The target is bacterial 7,8-dihydroneopterin aldolase: MLVKILIENLQLFGHHGVHEHERARGQFFAVDAELEFDLPSKDELSETVDYVCVIERIRAVNESSSFSLMETFAQAIAEEILRNFSRVQRVRVRVRKLHPPLPSDITVGAIAAEVIHDRSRLY

The starting binder is a nanobody, numbered sequentially rather than by an antibody scheme: QVQLVESGGGLVQAGGSLRLSCAASGSISDINYMGWYRQAPGKERELVAAIEVEDGPKYYADSVKGRFTISRDNAKNTVYLQMNSLKPEDTAVYYCAAVSDSLNKTYWGQGTQVTVSS

Folding the sequences together gives this model.
């Protein structure tokens, strides 16, 4: 039986974007992640995916790199999760840019990139 | 244009607390986040804390996590930095900044001195 842990609206300050001024100054992003794995056989923390550790790995990807594309940032997060949490069979990562550089007469809630990555496709 | 007025700096002993204030006025509708930077003599200006003006997400540099708290009073367009457990390493000029990502623009206050004596 497959279950999911959902991380919703993890807010990060990051230095990502296609424009050099975006990367230099930084901006707020929001990250959503869905972690899919087998239902634990016992009601113990050691039998599940520890979402605090997952959040710390997402924060580490955000802090250690400066990506040009949101999809590359999302892919790096997905790969980090699969690499460090062997129970996770499939991960969905969405990165949202909250204040995209658009003309002032255009209003959007966010611009996002989303990746879905199965363990079978890791390498 | 955006004007930023800082207050609350001063001299304090190590372990003490200070609260910085930054009032924003002018064309503030395009501001996406506000923050505090600091610059010690001979060092580059560094981001210390930031707060998004609409949704309220916060950022802290590792050097101040757990000691500093950024907050915002929406009614007064004022951002605060509560600085607790101050260390001599926190000695710097602290600058308020307001950032418009959409306009690619940063507005700066005049700075306020914080001095932490041992």
């Amino acid at each position: 039986m497959l279950v999911k842990i959902l991380i919703e609206n993890l807010q990060l300050f990051g230095h990502h974007g296609v424009h050099e001024h975006e990367r230099a100054r930084g901006q707020f992003f929001a990250v959503d992640a869905e972690l899919e794995f087998d239902l634990p056989s016992k009601d113990e923390l050691s039998e599940t995916v520890d979402y605090v550790c997952v959040i710390e790995r997402i924060r580490a990807v955000n802090e250690s790199s400066s990506f040009s594309l949101m999809e590359t940032f999302a892919q790096a997060i997905a790969e980090e999760i699969l690499r460090n949490f062997s129970r996770v069979q499939r991960v969905r990562v969405r990165v949202r840019k909250l204040h995209p550089p658009l003309p002032s007469d255009i209003t959007v809630g966010a611009i996002a990139a989303e990746v879905i990555h199965d363990r079978s496709r890791l390498y | 244009q955006v004007q930023l007025v800082e207050s609350g700096g001063g001299l304090v002993q190590a372990g003490g607390s200070l609260r910085l204030s930054c009032a924003a006025s002018g064309s503030i509708s395009d501001i996406n986040y506000m923050g505090w930077y600091r610059q010690a003599p001979g060092k580059e200006r560094e981001l210390v804390a930031a707060i998004e003006v609409e949704d309220g997400p916060k950022y802290y540099a590792d050097s101040v996590k757990g000691r500093f708290t950024i907050s915002r009073d929406n009614a007064k367009n004022t951002v605060y930095l509560q600085m607790n457990s101050l260390k001599p390493e926190d000695t710097a000029v602290y600058y308020c900044a307001a950032v418009s990502d959409s306009l690619n623009k940063t507005y700066w206050g005049q700075g306020t001195q914080v001095t932490v004596s041992s």

All structures and binding effects described here were predicted by computer, not measured in a lab.

## Design 1: V99I

In the binder's CDR3 loop, V99 rested against the target's R25. Scoring V99I, which added a single carbon, suggested poorer binding. The variant could not be placed on the target with confidence, so one can only infer that the space beside R25 suited the smaller valine. The starting binder remained the parent sequence.

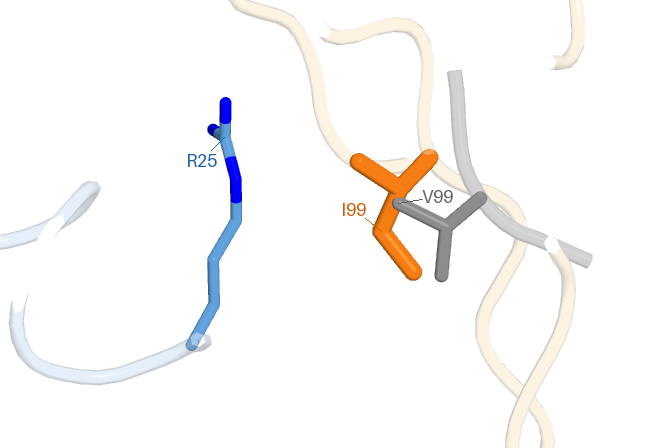
V99I beside target R25, with the old side chain in gray, the new one in orange and the target in blue. These views use one predicted model apiece and draw its polar contacts as dashes; the discussion ignores those that don't recur across predictions.

## Design 2: N32D, E52P and Y59R

Three swaps came together. N32, in CDR1, and E52, in CDR2, both hydrogen-bonded to target H99. E52 also leaned on target F28, while Y59, in CDR2, lay against target F13 and F28.

Against the parent sequence, this variant lost heavily on predicted affinity and was dropped. No reliable complex emerged. Proline cannot supply glutamate's side-chain hydrogen bond, and arginine lacks tyrosine's ring, but no single swap could be blamed.

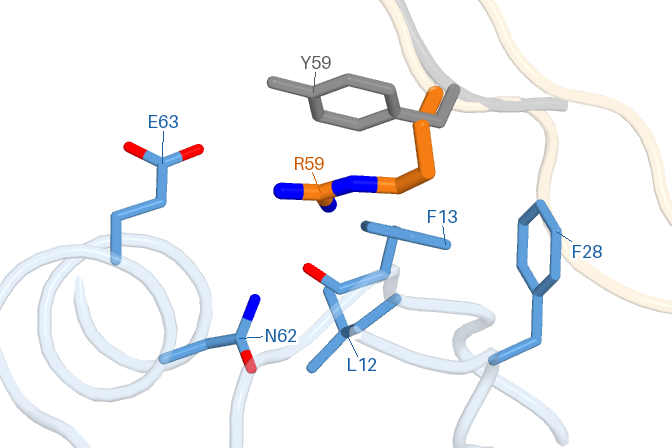
Y59R laid onto the parent's pose, with target L12, F13, F28, N62 and E63.

## Design 3: S100D

S100, in CDR3, only grazed target R25. Judged against the parent sequence, S100D conferred essentially no change in predicted binding, and it was not kept. The aspartate found no lasting partner despite the nearby arginine, and binder N32 lost its hydrogen bond to target H99. Simply putting a negative charge near a positive one was apparently not enough.

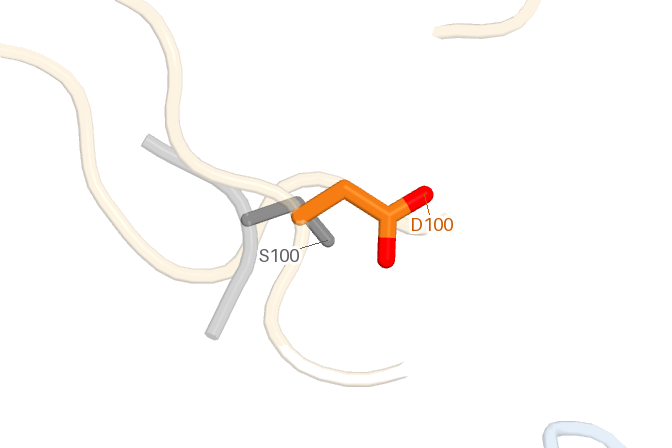
S100D, with no target residue close enough to be drawn.

## Design 4: A50G

The swap A50G removed a CDR2 methyl group that sat against target F28. What followed for predicted binding was severe impairment, so alanine stayed. The modelling gave no dependable pose. Glycine may have left a gap beside the phenylalanine ring, or loosened the binder's backbone there.

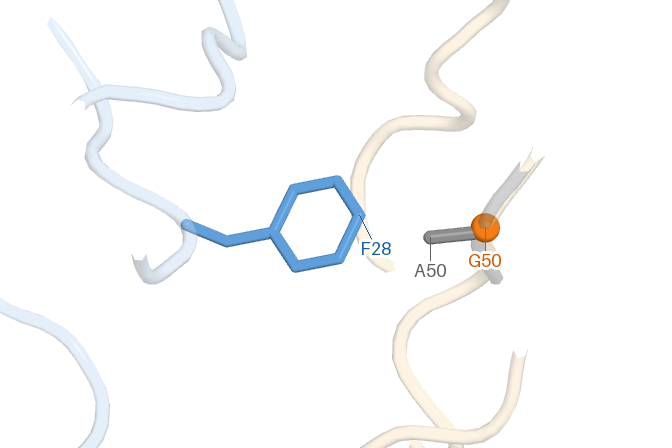
A50G overlaid on the parent's pose, next to target F28.

## Design 5: Y59W

Binder Y59 contacted the target's F13 and F28. Scoring Y59W suggested roughly unchanged binding, and tyrosine was retained. Tryptophan touched the same two phenylalanines, so either aromatic side chain seemed able to cover this part of the patch, with no reward for extra size.

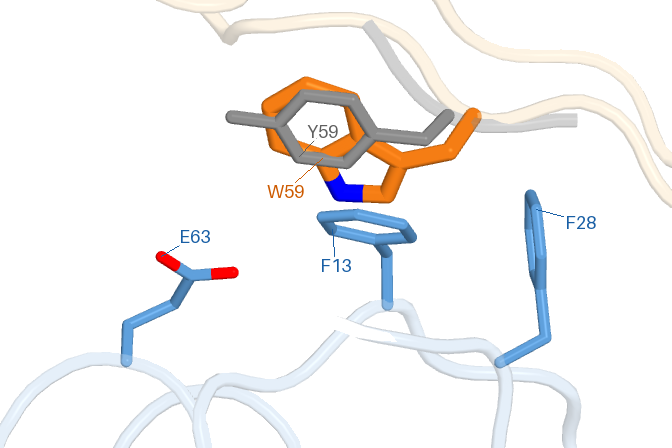
Y59W with target F13, F28 and E63.

## Design 6: D101E

D101, in CDR3, formed a salt bridge with target R25, and D101E lengthened it while keeping the charge. The variant about tied with the parent sequence on predicted affinity and was not adopted. Glutamate preserved the bridge and also reached target H99, which suggested that the exact length of the acid mattered little.

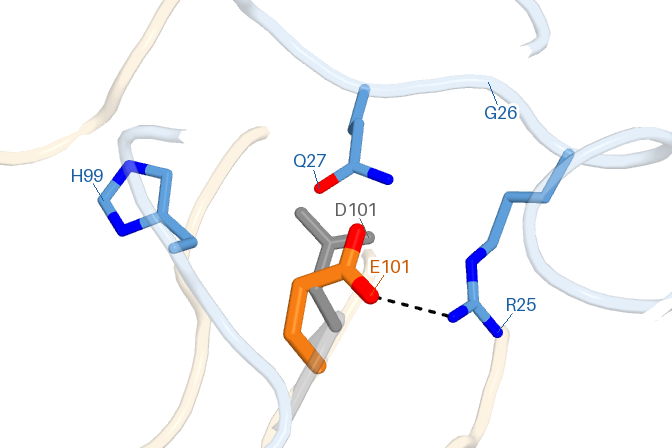
D101E with target R25, G26, Q27 and H99.

## Design 7: Y33Q

Y33, in CDR1, had two roles: it nestled against target F13 and F28, and it hydrogen-bonded to the backbone of target R25 and G26. Compared with the parent sequence, Y33Q conferred diminished binding in the prediction and was discarded.

Its placement on the target was uncertain. Glutamine can make hydrogen bonds but offers phenylalanines no broad, flat face, so lost aromatic packing was a plausible cause.

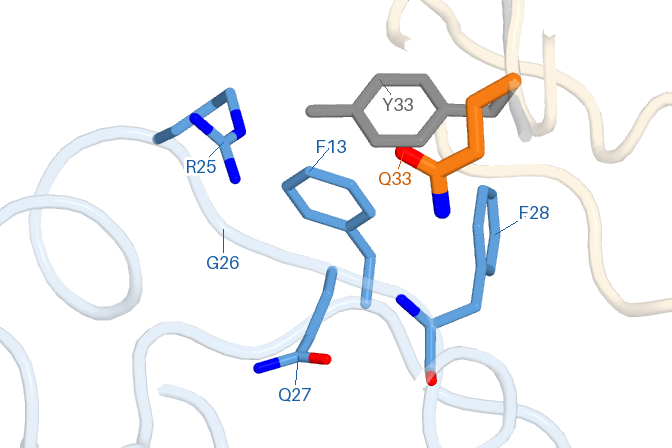
Y33Q superimposed on the parent's pose, among target F13, R25, G26, Q27 and F28.

## Design 8: A50S

A50S added a hydroxyl to the binder methyl group that met target F28. The computed result was a large loss of binding, and the swap was rejected. There was no trustworthy structure to inspect, but burying a hydroxyl without a partner is usually costly. Together with A50G, this suggested a need for a small, nonpolar side chain.

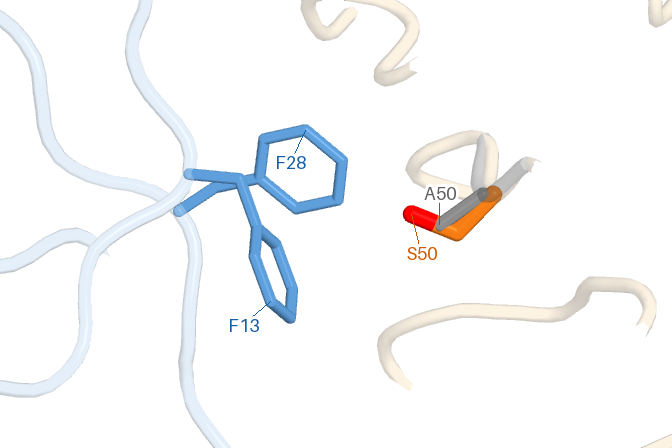
A50S placed on the parent's pose, with target F13 and F28.

## Design 9: K58L

K58, in CDR2, made only glancing contact with target F28. Scoring K58L suggested far poorer binding, so lysine stayed. The variant had no well-defined pose, and so faint an original contact did not explain so large an effect.

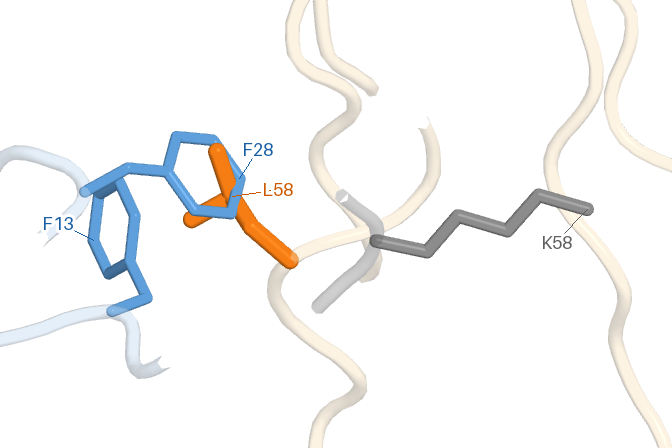
K58L laid onto the parent's pose, near target F13 and F28.

## Design 10: K105S

K105, in CDR3, just brushed target R25. Against the parent sequence, the K105S variant came out about level on predicted affinity and was not carried forward. Serine brushed R25 just as lightly. Removing a positive charge near an arginine can relieve repulsion, but this position was probably too peripheral for that to count.

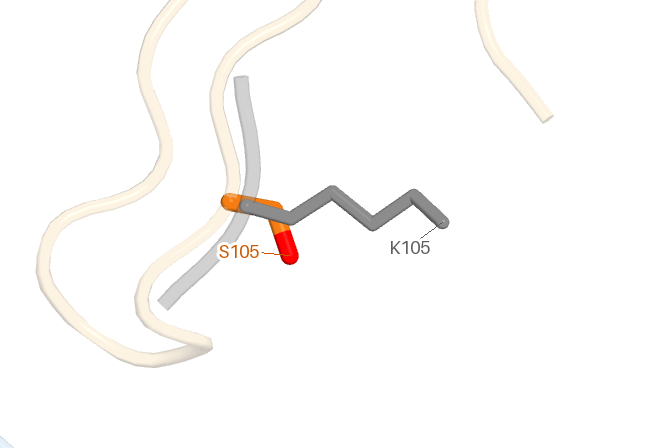
K105S, with no target residue near enough to appear.

## Design 11: K58H

This swap put histidine in place of binder K58, at the fringe of target F28. Judged against the parent sequence, K58H conferred weaker predicted binding and was set aside. No convincing pose was found, and the contacts again offered no explanation. Since both leucine and histidine fell short, lysine may have been supporting the binder's own shape or charge balance.

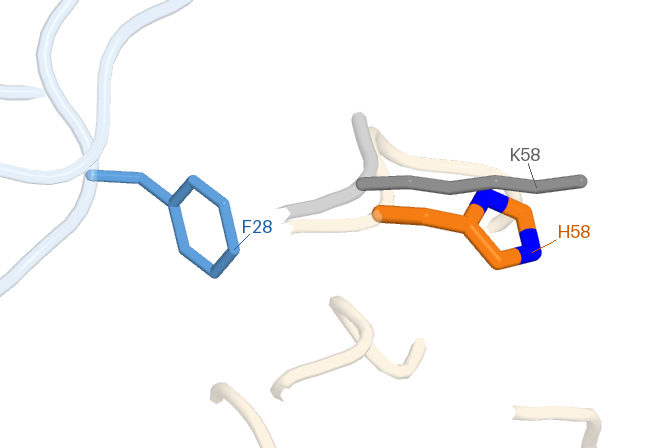
K58H beside target F28.

## Design 12: N32T, Y59D and K105F

The binder was changed at N32, which hydrogen-bonded to target H99, at Y59, which covered target F13 and F28, and at K105, which skimmed target R25. What followed was a steep fall in predicted binding, and none of the swaps was kept.

The complex could not be modelled confidently. Setting a charged aspartate against two phenylalanines looked unfavorable, although its effect could not be separated from those of the other swaps.

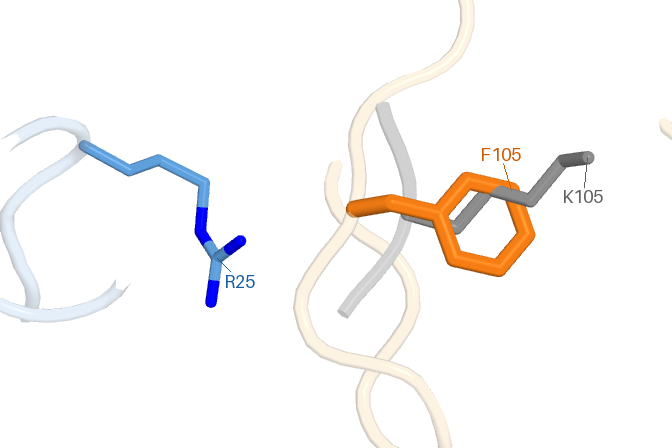
K105F overlaid on the parent's pose, with target R25.

## Design 13: Y33W

Y33W enlarged the CDR1 aromatic that touched target F13 and F28 and hydrogen-bonded to the backbone of target R25 and G26. Scoring the swap suggested much better binding, and this design became the parent sequence.

Tryptophan gave up those hydrogen bonds, kept both phenylalanine contacts and added packing against R25. Read alongside Y33Q, this implied that aromatic surface mattered more here than hydrogen bonding. The same tyrosine-to-tryptophan swap at binder position 59 had reached no new partner, which may be why it brought no gain.

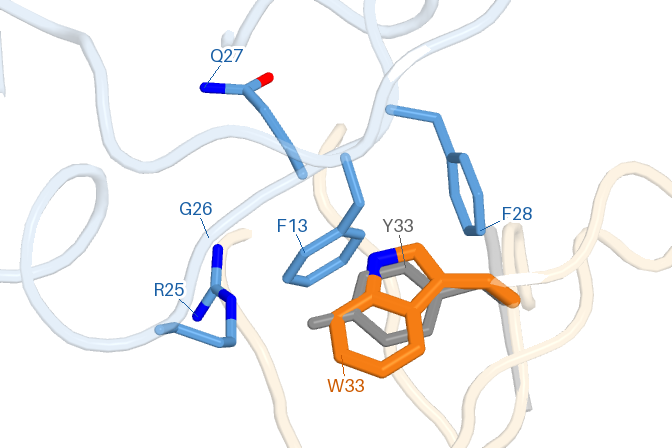
Y33W among target F13, R25, G26, Q27 and F28.

## Design 14: I51F, D55Y and D101R

Two CDR2 residues became aromatic: I51, which scarcely reached target F28, and D55, which scarcely reached target Q11. Meanwhile, D101R reversed the charge that paired with target R25.

Against the new parent sequence, the variant lost by a wide margin on predicted affinity and was abandoned. It yielded no reliable pose. Repulsion between the two arginines was a reasonable suspect, but the added bulk in CDR2 could also have contributed.

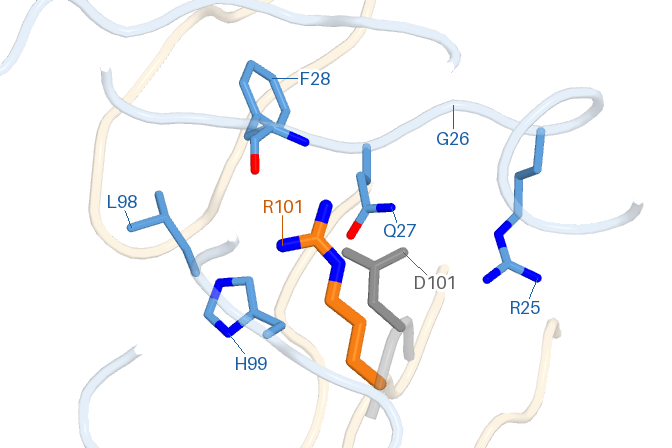
D101R superimposed on the parent's pose, with target R25, G26, Q27, F28, L98 and H99.

## Design 15: D101N

D101N replaced the binder's salt-bridge partner for target R25 with a neutral residue of nearly the same shape. Relative to the parent sequence, it conferred greatly diminished binding in the model, so aspartate stayed.

Asparagine settled against target H99 and hydrogen-bonded to its backbone, but the bridge to R25 was gone. Because glutamate had been tolerated and asparagine was not, negative charge appeared to be what this position needed.

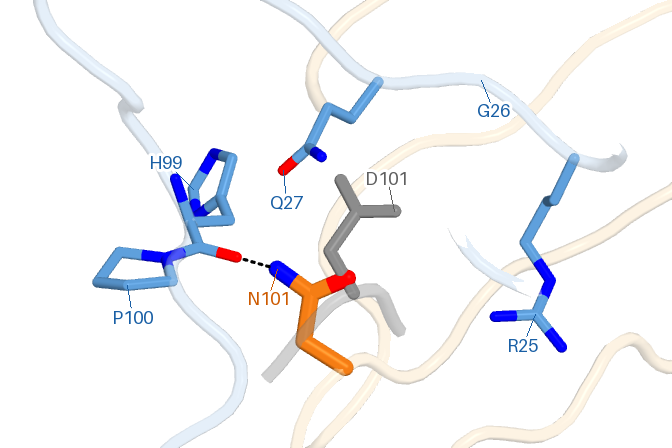
D101N with target R25, G26, Q27, H99 and P100.

## Design 16: E52D

In the parent sequence, binder E52 leaned on target F28 and hydrogen-bonded to target H99. E52D shortened it by one carbon. What followed for predicted binding was enhancement, and the swap joined Y33W in the parent sequence.

Aspartate kept both interactions and also packed against H99. The shorter side chain may have fitted more snugly, with less flexibility to lose on binding.

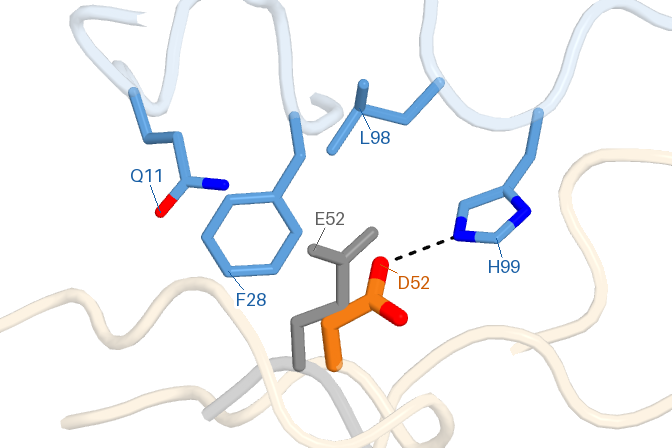
E52D with target Q11, F28, L98 and H99.

## Design 17: N32S, D55G and P57A

All three swaps made binder residues smaller. N32 touched and hydrogen-bonded to target H99, D55 had no persistent target contact, and P57, in CDR2, lay against target Q11, F28 and L98. Scoring the combination suggested better binding than the parent sequence, and all three were kept.

S32 stayed against H99, now with a backbone hydrogen bond. G55 remained free of steady contact, and A57 held on to Q11 and F28 but let go of L98. Binder E54, itself unchanged, gained a contact with H99. CDR2 may have settled into a better fit, but no swap could be credited alone.

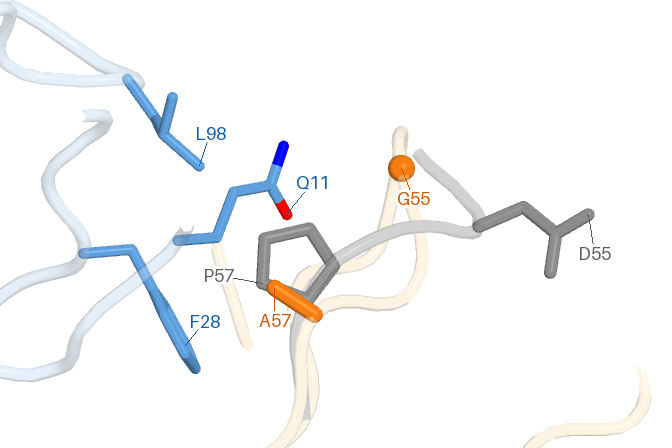
P57A and D55G with target Q11, F28 and L98.

## What this target wants from a binder

The best design overall was design 17, carrying N32S, Y33W, E52D, D55G and P57A. Its interface was modelled with confidence, and it was predicted to bind far better than the starting nanobody.

Its sequence was: QVQLVESGGGLVQAGGSLRLSCAASGSISDISWMGWYRQAPGKERELVAAIDVEGGAKYYADSVKGRFTISRDNAKNTVYLQMNSLKPEDTAVYYCAAVSDSLNKTYWGQGTQVTVSS

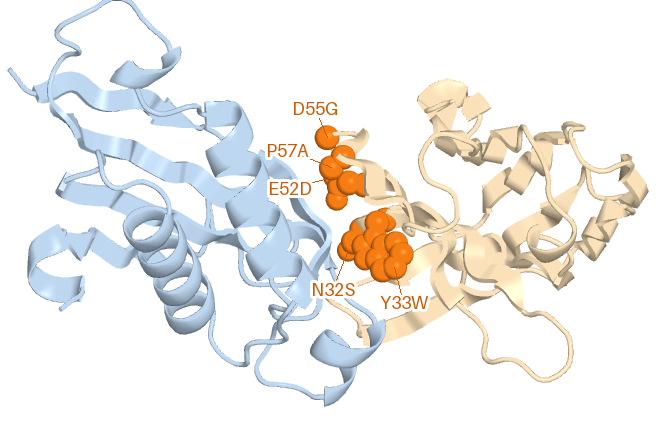
The whole final complex, with the target in pale blue, the binder in pale orange and the side chains that differ from the start as orange spheres.

The predictions favored covering the target's F13 and F28 with aromatic and nonpolar side chains. On the binder, that meant tryptophan at 33, where it also reached target R25, tyrosine or tryptophan at 59, and alanine at 50. Framework residue L47 also touched F13, though it was never varied.

Around that patch, the models preferred specific polar partners. Target R25 called for an acid at binder position 101, with either aspartate or glutamate serving, and for valine over isoleucine at 99. Binder N104, also untested, hydrogen-bonded to target H21 and R25. Target H99 was best met by the short aspartate at binder position 52, and the binder's small S32, G55 and A57 were favored as a group.

The predictions argued against removing the negative charge at binder position 101, trading the ring at 33 for glutamine, or putting glycine or serine at 50. They also favored leaving binder K58 alone, even though it hardly reached the target.